Nanobody design against a bacterial methylmalonyl-CoA epimerase

This site on bacterial methylmalonyl-CoA epimerase poses a problem of mixed chemistry. A stretch of helix presents small and nonpolar side chains among polar ones, with a loop and a strand nearby. A binder has to cover the nonpolar surface while finding partners for any polar groups it takes out of water.

Target sequence: MNLTLHHIGVLVKSIPESAAFYLQMGYELRSQIIHDPTQTAYVQFLKLPTDRSYLELISPDRPDGRLNNALQKGGGLNHVCYSTNDIDGCSAWLRDTGFFLIAEPVAAVAFDGRRVAWFRGRDRLLVELVEAGSEGAL

Starting nanobody, 117 residues: QVQLVESGGGLVQPGGSLRLSCAASRSVSDFYYMGWYRQAPGKERESVASHTSSGITNYADSVKGRFTISRDNAKNTVYLQMNSLKPEDTAVYYCTTLGSEQEGLSWGQGTQVTVSS

Predicted starting complex, target first:
């Protein structure tokens, strides 16, 4: 099982407002704002030039849902995402070791149809898996 | 599509001053981020000064105390006041903004600043 940290997701009220602060910190925008209705979110990826992993800014796409509820409770650090060559094998291992499956692997808009899966761990950590992309892909 | 047009560059002696202007095609009060970058020949582009909609201003260490970013919402213009200019400030200066839309940064075409005796 080979995992690589892909991104840290941060739930924010306004992606452009938050991105402005990260630009002052030296982040570069690495995507446009992407709407993923299946994930009920708008997302944008940023990266420090020297980092291997992304920062993902997330905002809700609707006023009454899971992400909006989390935002009303303060938002902030939302999840960590790991990329893997074997999302089905990694998903099986997580379930066998005490992670709760939240969502089976499903194609994601932000990753050009590469699948993502969601888990909740023992320590309440929200974990995303994403299928590994080719060089230059998100 | 916001258009940004820089002006105010030119040739100036060391110790001189210039004021750069960046005219925007729409209201600057709508921008979350406004900044000035510069690129000298053979060097990478670097941030010089920036201002966020929440009022946070940031400067590169090399220009602190000499350069001031500002804006005039009525004129849809962002300024860079450059005082005590040094030969090291010679570069093409670019204006950049982040608007309320989902687009990335918008950039102007640049204005040349040359500090030379």
């Amino acid at each position: 099982m080979n995992l690589t940290l892909h991104h840290i997701g941060v739930l924010v009220k306004s992606i452009p407002e938050s991105a402005a602060f990260y630009l002052q910190m030296g982040y570069e925008l690495r995507s446009q704002i992407i709407h993923d209705p299946t994930q009920t979110a708008y997302v944008q990826f940023l990266k420090l030039p020297t980092d291997r992993s992304y920062l993902e800014l997330i905002s809700p796409d609707r006023p009454d849902g899971r992400l909006n509820n989390a935002l009303q409770k303060g938002g902030g650090l939302n999840h960590v995402c790991y990329s893997t060559n074997d999302i089905d094998g990694c998903s099986a291992w997580l379930r066998d070791t005490g992670f709760f499956l939240i969502a089976e692997p499903v194609a994601a808009v932000a990753f050009d149809g590469r699948r993502v899966a969601w888990f909740r761990g023992r320590d309440r950590l929200l974990v995303e898996l994403v299928e590994a992309g080719s060089e230059g892909a998100l | 599509q916001v258009q940004l047009v820089e002006s105010g560059g030119g040739l100036v002696q060391p110790g001189g001053s210039l004021r750069l202007s960046c005219a925007a095609s729409r209201s600057v009060s709508d921008f979350y981020y406004m900044g000035w970058y510069r690129q000298a020949p053979g060097k990478e582009r670097e941030s010089v000064a920036s201002h966020t909609s929440s009022g946070i201003t940031n400067y590169a260490d090399s220009v602190k105390g000499r350069f001031t970013i500002s804006r005039d919402n009525a004129k849809n213009t962002v300024y860079l006041q450059m005082n005590s200019l040094k030969p090291e400030d010679t570069a093409v200066y670019y204006c950049t903004t982040l608007g309320s839309e989902q687009e990335g940064l918008s950039w102007g075409q640049g204005t040349q600043v040359t500090v030379s005796s």

Every structure and binding effect described here was predicted by computer, and none was measured. Residues are numbered sequentially along each chain, without an antibody numbering scheme.

In the starting model, the nanobody's CDR1 lay along the helix, with Y32 against target P16 and E17, and Y33 against target A20 and L23. CDR2 gathered around target Q24: S50 and the backbone of I56 hydrogen-bonded to it, N58 leaned on it, and T52 touched both it and A20. In CDR3, Q102 met target I33 and L105 met target L23. Each candidate was made from the best design so far, the incumbent, and compared with it.

I to S at position 56, with S to A at position 100, performed about level with the incumbent in silico. In CDR2, S56 kept the backbone hydrogen bond to target Q24 and added one from its hydroxyl. In CDR3, A100 grazed target P16, where serine had made no steady contact. Nanobody S50 also gained a backbone bond to target Q24, and nanobody E103 one to the backbone of target I33. The extra bonds brought no clear advantage, and neither change was kept.

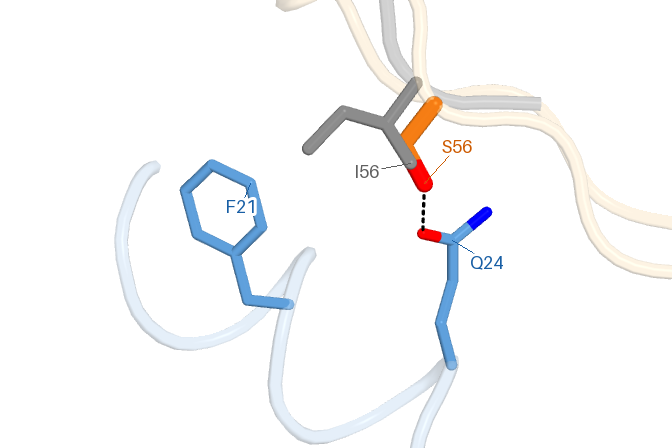
I to S at position 56 beside target F21 and Q24, with the old side chain gray, the new one orange and target residues blue. Here and below, any dashes link polar atoms that lie close in one sampled model; the text goes by what most predictions agree on, which may be fewer bonds.

Y to F at position 32, with S to M at position 50, underperformed badly in silico. Y32 had rested on target P16 and E17 and S50 had bonded to target Q24, but this candidate could not be placed on the target with confidence. Both changes removed a hydroxyl, and methionine added bulk where a small polar group had sat. Either could have been responsible, and both were dropped.

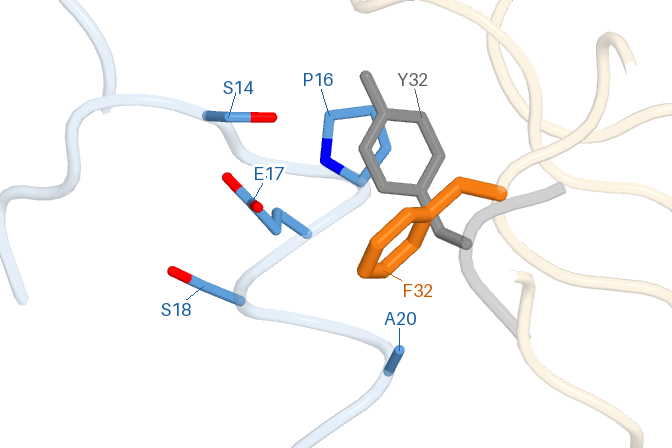
Y to F at position 32, with target S14, P16, E17, S18 and A20.

T to I at position 52, with N to R at position 58, outperformed the incumbent in silico. Isoleucine covered target A20 and Q24 as threonine had, but its larger, wholly nonpolar side chain plausibly suited the alanine methyl and the glutamine's hydrocarbon stem better. R58 still leaned on target Q24 and added a hydrogen bond to that residue's backbone. Both CDR2 changes were carried forward.

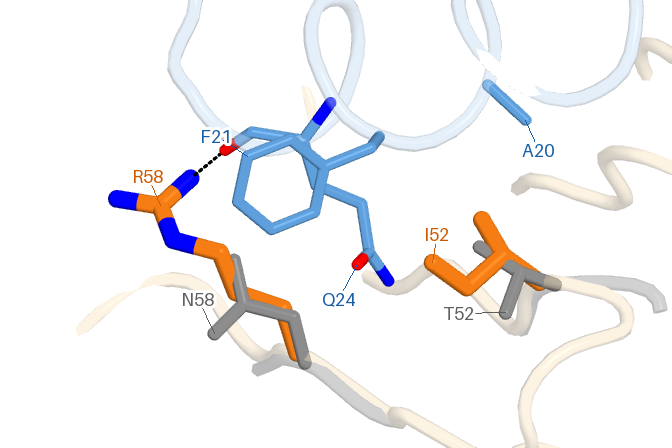
T to I at position 52 and N to R at position 58, with target A20, F21 and Q24.

With E to L at position 103, the next candidate also outperformed the incumbent in silico. The CDR3 glutamate had lain against target Q32 and bonded through its backbone to target Q44. Leucine retained both contacts, packed against target I33 as well, and formed a backbone-to-backbone hydrogen bond with it. Replacing a charge with a hydrocarbon probably made this spot beside an isoleucine easier to bury. The change was kept.

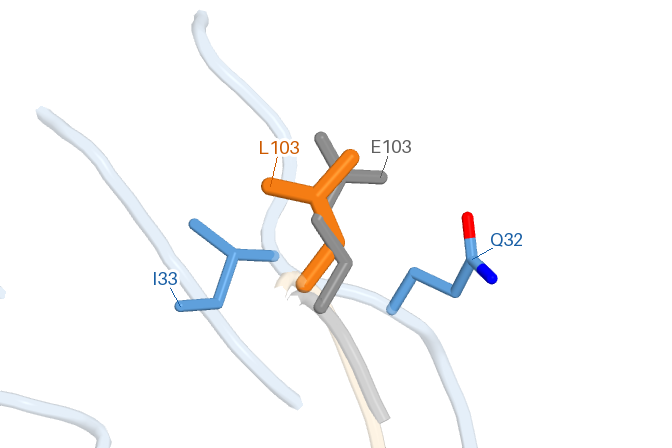
E to L at position 103, with target Q32 and I33.

S to D at position 53, with L to R at position 98, underperformed by a wide margin in silico and gave no reliable binding geometry. S53 in CDR2 had only brushed target E17, while L98 in CDR3 had sat against target P16. Aspartate may have been repelled by the glutamate, or arginine may have been too long and too charged for a nonpolar contact. The pair was discarded.

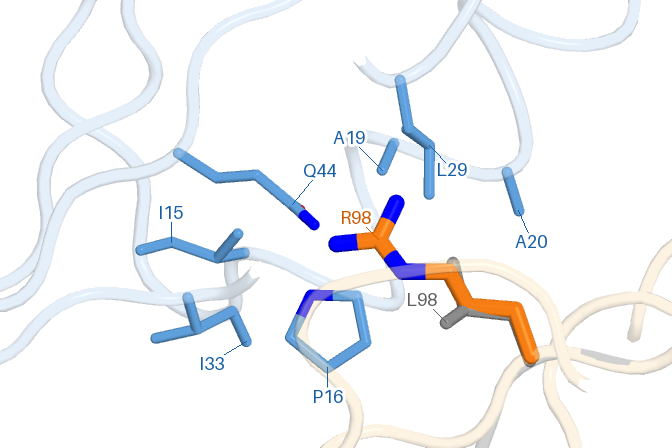
L to R at position 98, laid onto the earlier design's pose, with target I15, P16, A19, A20, L29, I33 and Q44.

Y to F at position 33, with L to Y at position 103, underperformed in silico. F33 stayed on target A20 and L23, Y103 preserved all the leucine's contacts, and nanobody I52 newly reached target F21. The contacts did not explain the decline, and the incumbent stood.

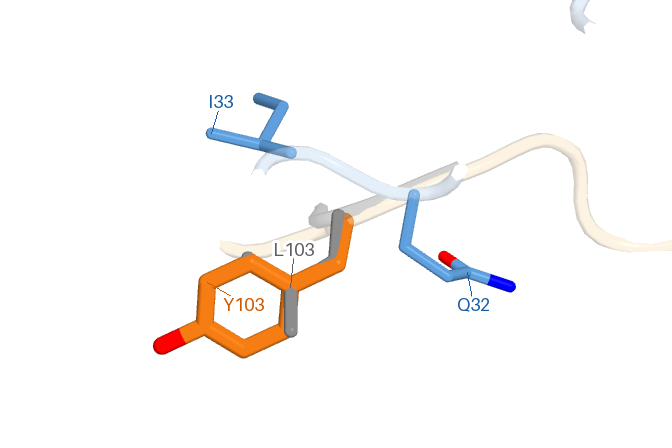
L to Y at position 103, with target Q32 and I33.

Reverting R to N at position 58 left performance essentially unchanged in silico. Asparagine now made the same contacts as arginine, including the hydrogen bond to the backbone of target Q24. This suggested that the earlier CDR2 gain owed more to I52 than to R58. The incumbent kept its arginine.

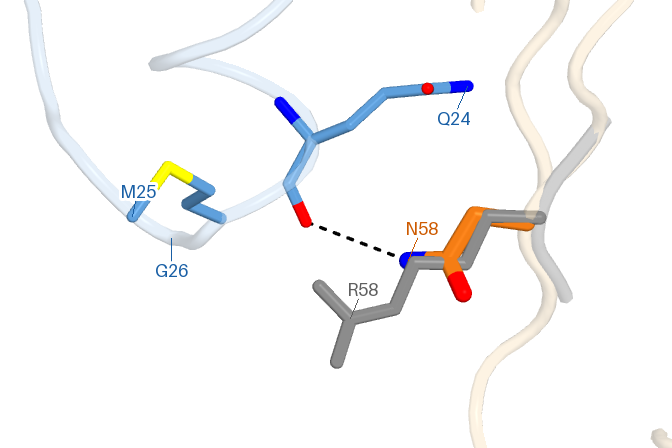
R to N at position 58, with target Q24, M25 and G26.

R to K at position 58 likewise matched the incumbent in silico. Lysine also lay against target Q24 and bonded to its backbone. All three side chains can donate a hydrogen bond, and neither length nor charge seemed to matter much among them. R58 stayed.

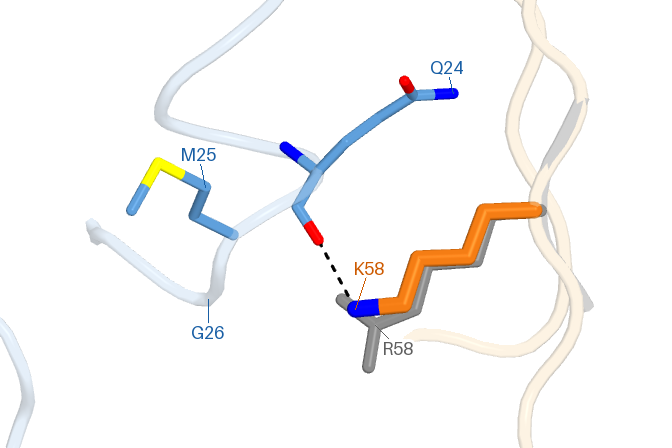
R to K at position 58, with target Q24, M25 and G26.

Y to L at position 33, with L to F at position 103, produced a candidate that greatly underperformed in silico. L33 still met target A20 and L23, F103 reproduced the leucine's contacts, and nanobody I52 picked up target F21. However, nanobody L105 lost its contact with target L23. A smaller residue at 33 may have weakened the packing around that target leucine, though the ring at 103 could also have contributed. Neither change was kept.

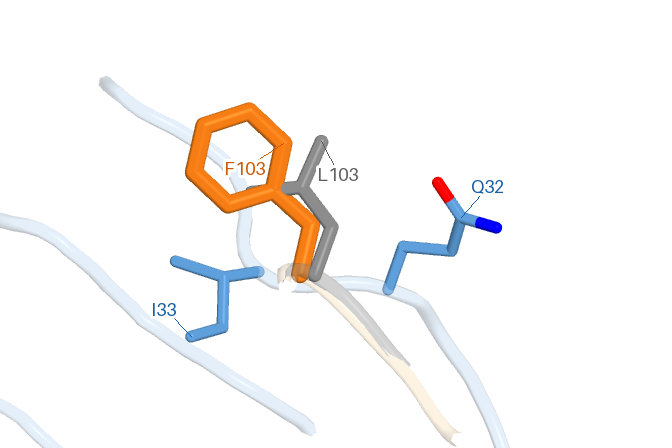
L to F at position 103, with target Q32 and I33.

Y to F at position 33, with I to S at position 56, outperformed the incumbent in silico. F33 covered target A20 and L23 as tyrosine had, without bringing a hydroxyl to that nonpolar patch. S56 added a side-chain hydrogen bond to target Q24 alongside the existing backbone one. Each change had appeared before with a different partner and without a gain, and neither was tested alone, so the credit belongs to the pair. Both were carried forward.

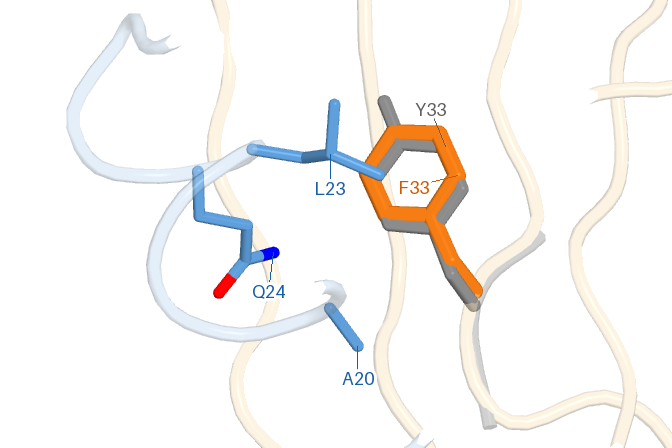
Y to F at position 33, with target A20, L23 and Q24.

S to N at position 54, with S to I at position 100, heavily underperformed in silico. Previously S54 in CDR2 had no steady contact and S100 had only grazed target P16. The nanobody now adopted a different pose, with N54 bonded to the backbone of target P60 and lying against target D61 and R62, and I100 against target Y42. These contacts belonged to a less favorable arrangement, so they were not additions to the existing interface. The incumbent remained.

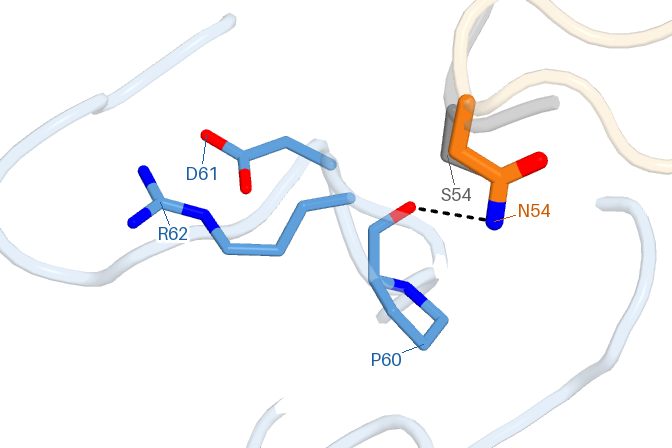
S to N at position 54, with the old binder laid onto the new pose beside target P60, D61 and R62.

Changing Y to M at position 32 gave a candidate that underperformed in silico. Methionine touched target P16 and E17 just as tyrosine had. A flat ring stacks well against proline, and a flexible chain probably covered it less effectively. Y32 was retained.

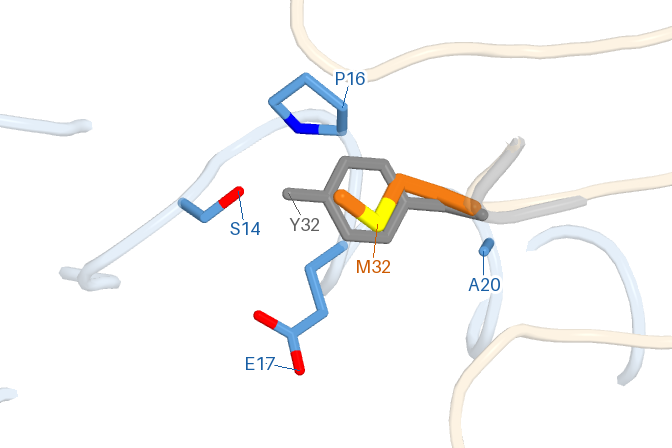
Y to M at position 32, with target S14, P16, E17 and A20.

Y to L at position 32 underperformed in silico too, again with the contacts to target P16 and E17 intact. Nonpolar bulk alone was apparently insufficient, although these candidates could not separate the value of the ring from that of its hydroxyl. The tyrosine stayed.

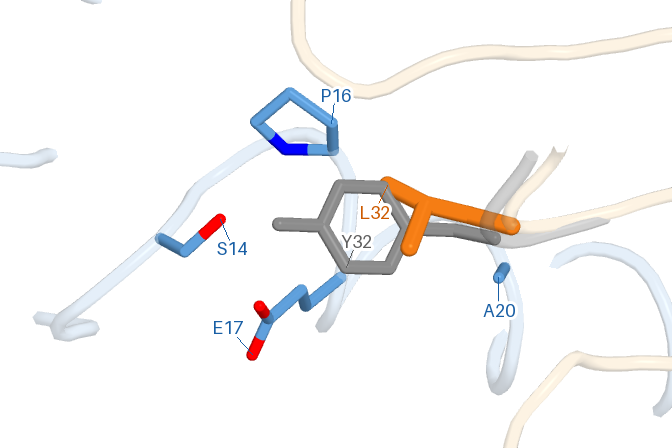
Y to L at position 32, with target S14, P16, E17 and A20.

F to L at position 33, with L to Y at position 103, underperformed severely in silico. L33 remained on target A20 and L23, and nanobody L98 gained a contact with target A19. Y103, however, touched only target Q32, losing the packing on I33 and the hydrogen bonds to I33 and Q44. Tyrosine had kept those contacts when paired with F33, so the loss may have depended on the combination. Both changes were dropped.

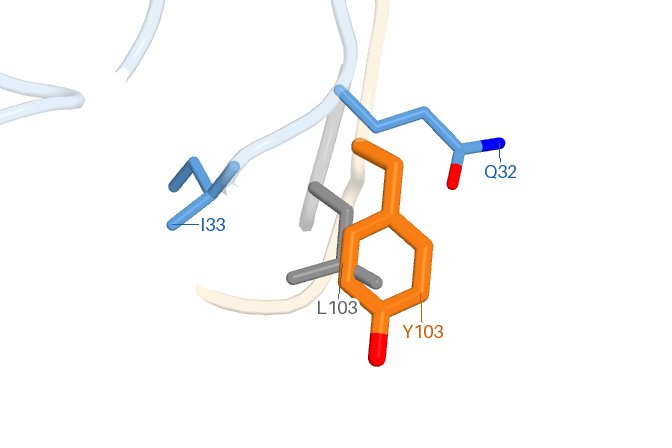
L to Y at position 103, with target Q32 and I33.

G to A at position 99, with S to N at position 100, fell far short of the incumbent in silico. Both original residues had lightly touched target P16, and neither replacement held a steady contact. Such slight contacts hardly explained so large a drop. Glycine allows backbone shapes that alanine does not, so CDR3 may have been distorted. The pair was not kept.

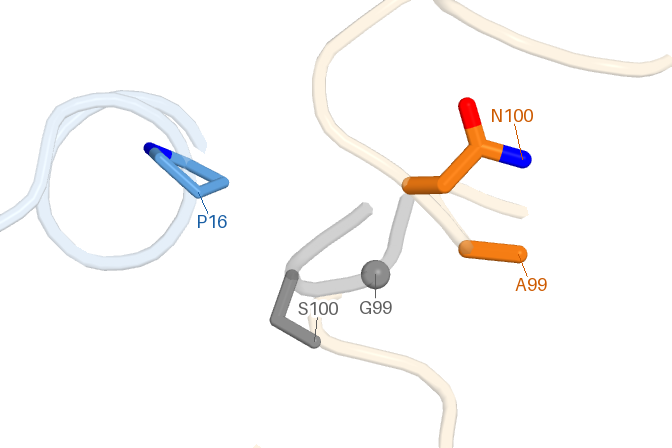
G to A at position 99 and S to N at position 100, with target P16.

L to H at position 103 underperformed in silico. Histidine kept the packing on target I33 and the backbone bonds to I33 and Q44, but no longer lay against Q32. Nanobody G104 gained a backbone hydrogen bond to target Q32, which evidently did not compensate. A polar ring seemed to fit this spot less well than leucine, and L103 stayed.

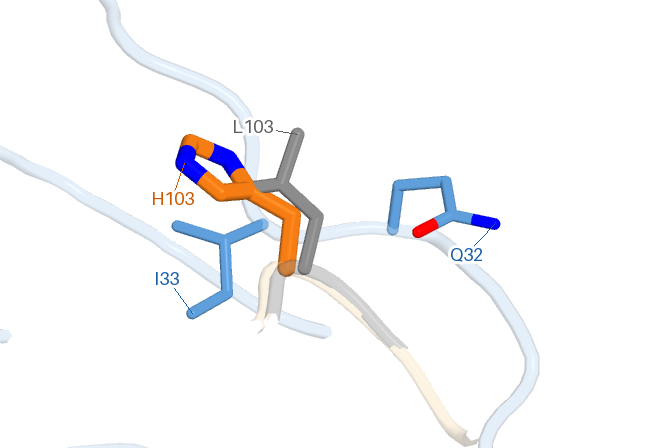
L to H at position 103, with target Q32 and I33.

The best design overall carried five changes: Y to F at position 33, T to I at 52, I to S at 56, N to R at 58 and E to L at 103. It far outperformed the starting nanobody in silico, and its interface was predicted with confidence.

Final sequence: QVQLVESGGGLVQPGGSLRLSCAASRSVSDFYFMGWYRQAPGKERESVASHISSGSTRYADSVKGRFTISRDNAKNTVYLQMNSLKPEDTAVYYCTTLGSEQLGLSWGQGTQVTVSS

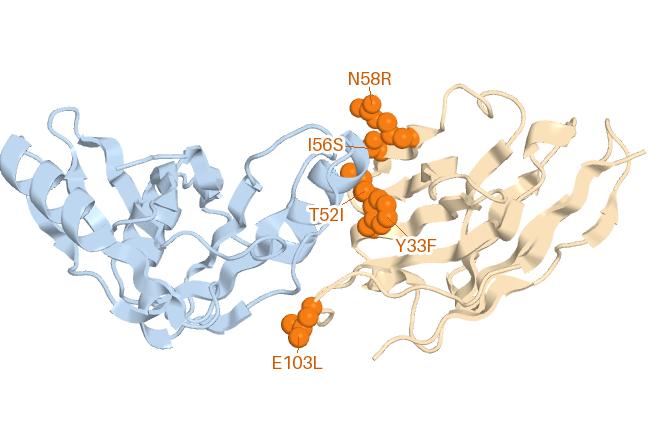
The whole final complex, with the target pale blue, the nanobody pale orange and the side chains that differ from the start as orange spheres.

For this target, the predictions favor a nonpolar cover over the helix: nanobody Y32 on target P16 and E17, L98 on P16, F33 on A20 and L23, I52 on A20, F21 and Q24, and L105 on L23 and L29. They favor small hydroxyl side chains at nanobody positions 50 and 56, which bonded to target Q24 through both side chain and backbone, while position 58 tolerated arginine, lysine or asparagine. At position 103 they favor leucine, packed against target Q32 and I33 with its backbone bonded to I33 and Q44.

The predictions argue against methionine or leucine at nanobody position 32, and histidine at 103. Other warnings rest only on paired changes: leucine at 33, phenylalanine or tyrosine at 103, F32 with M50, D53 with R98, N54 with I100, and A99 with N100.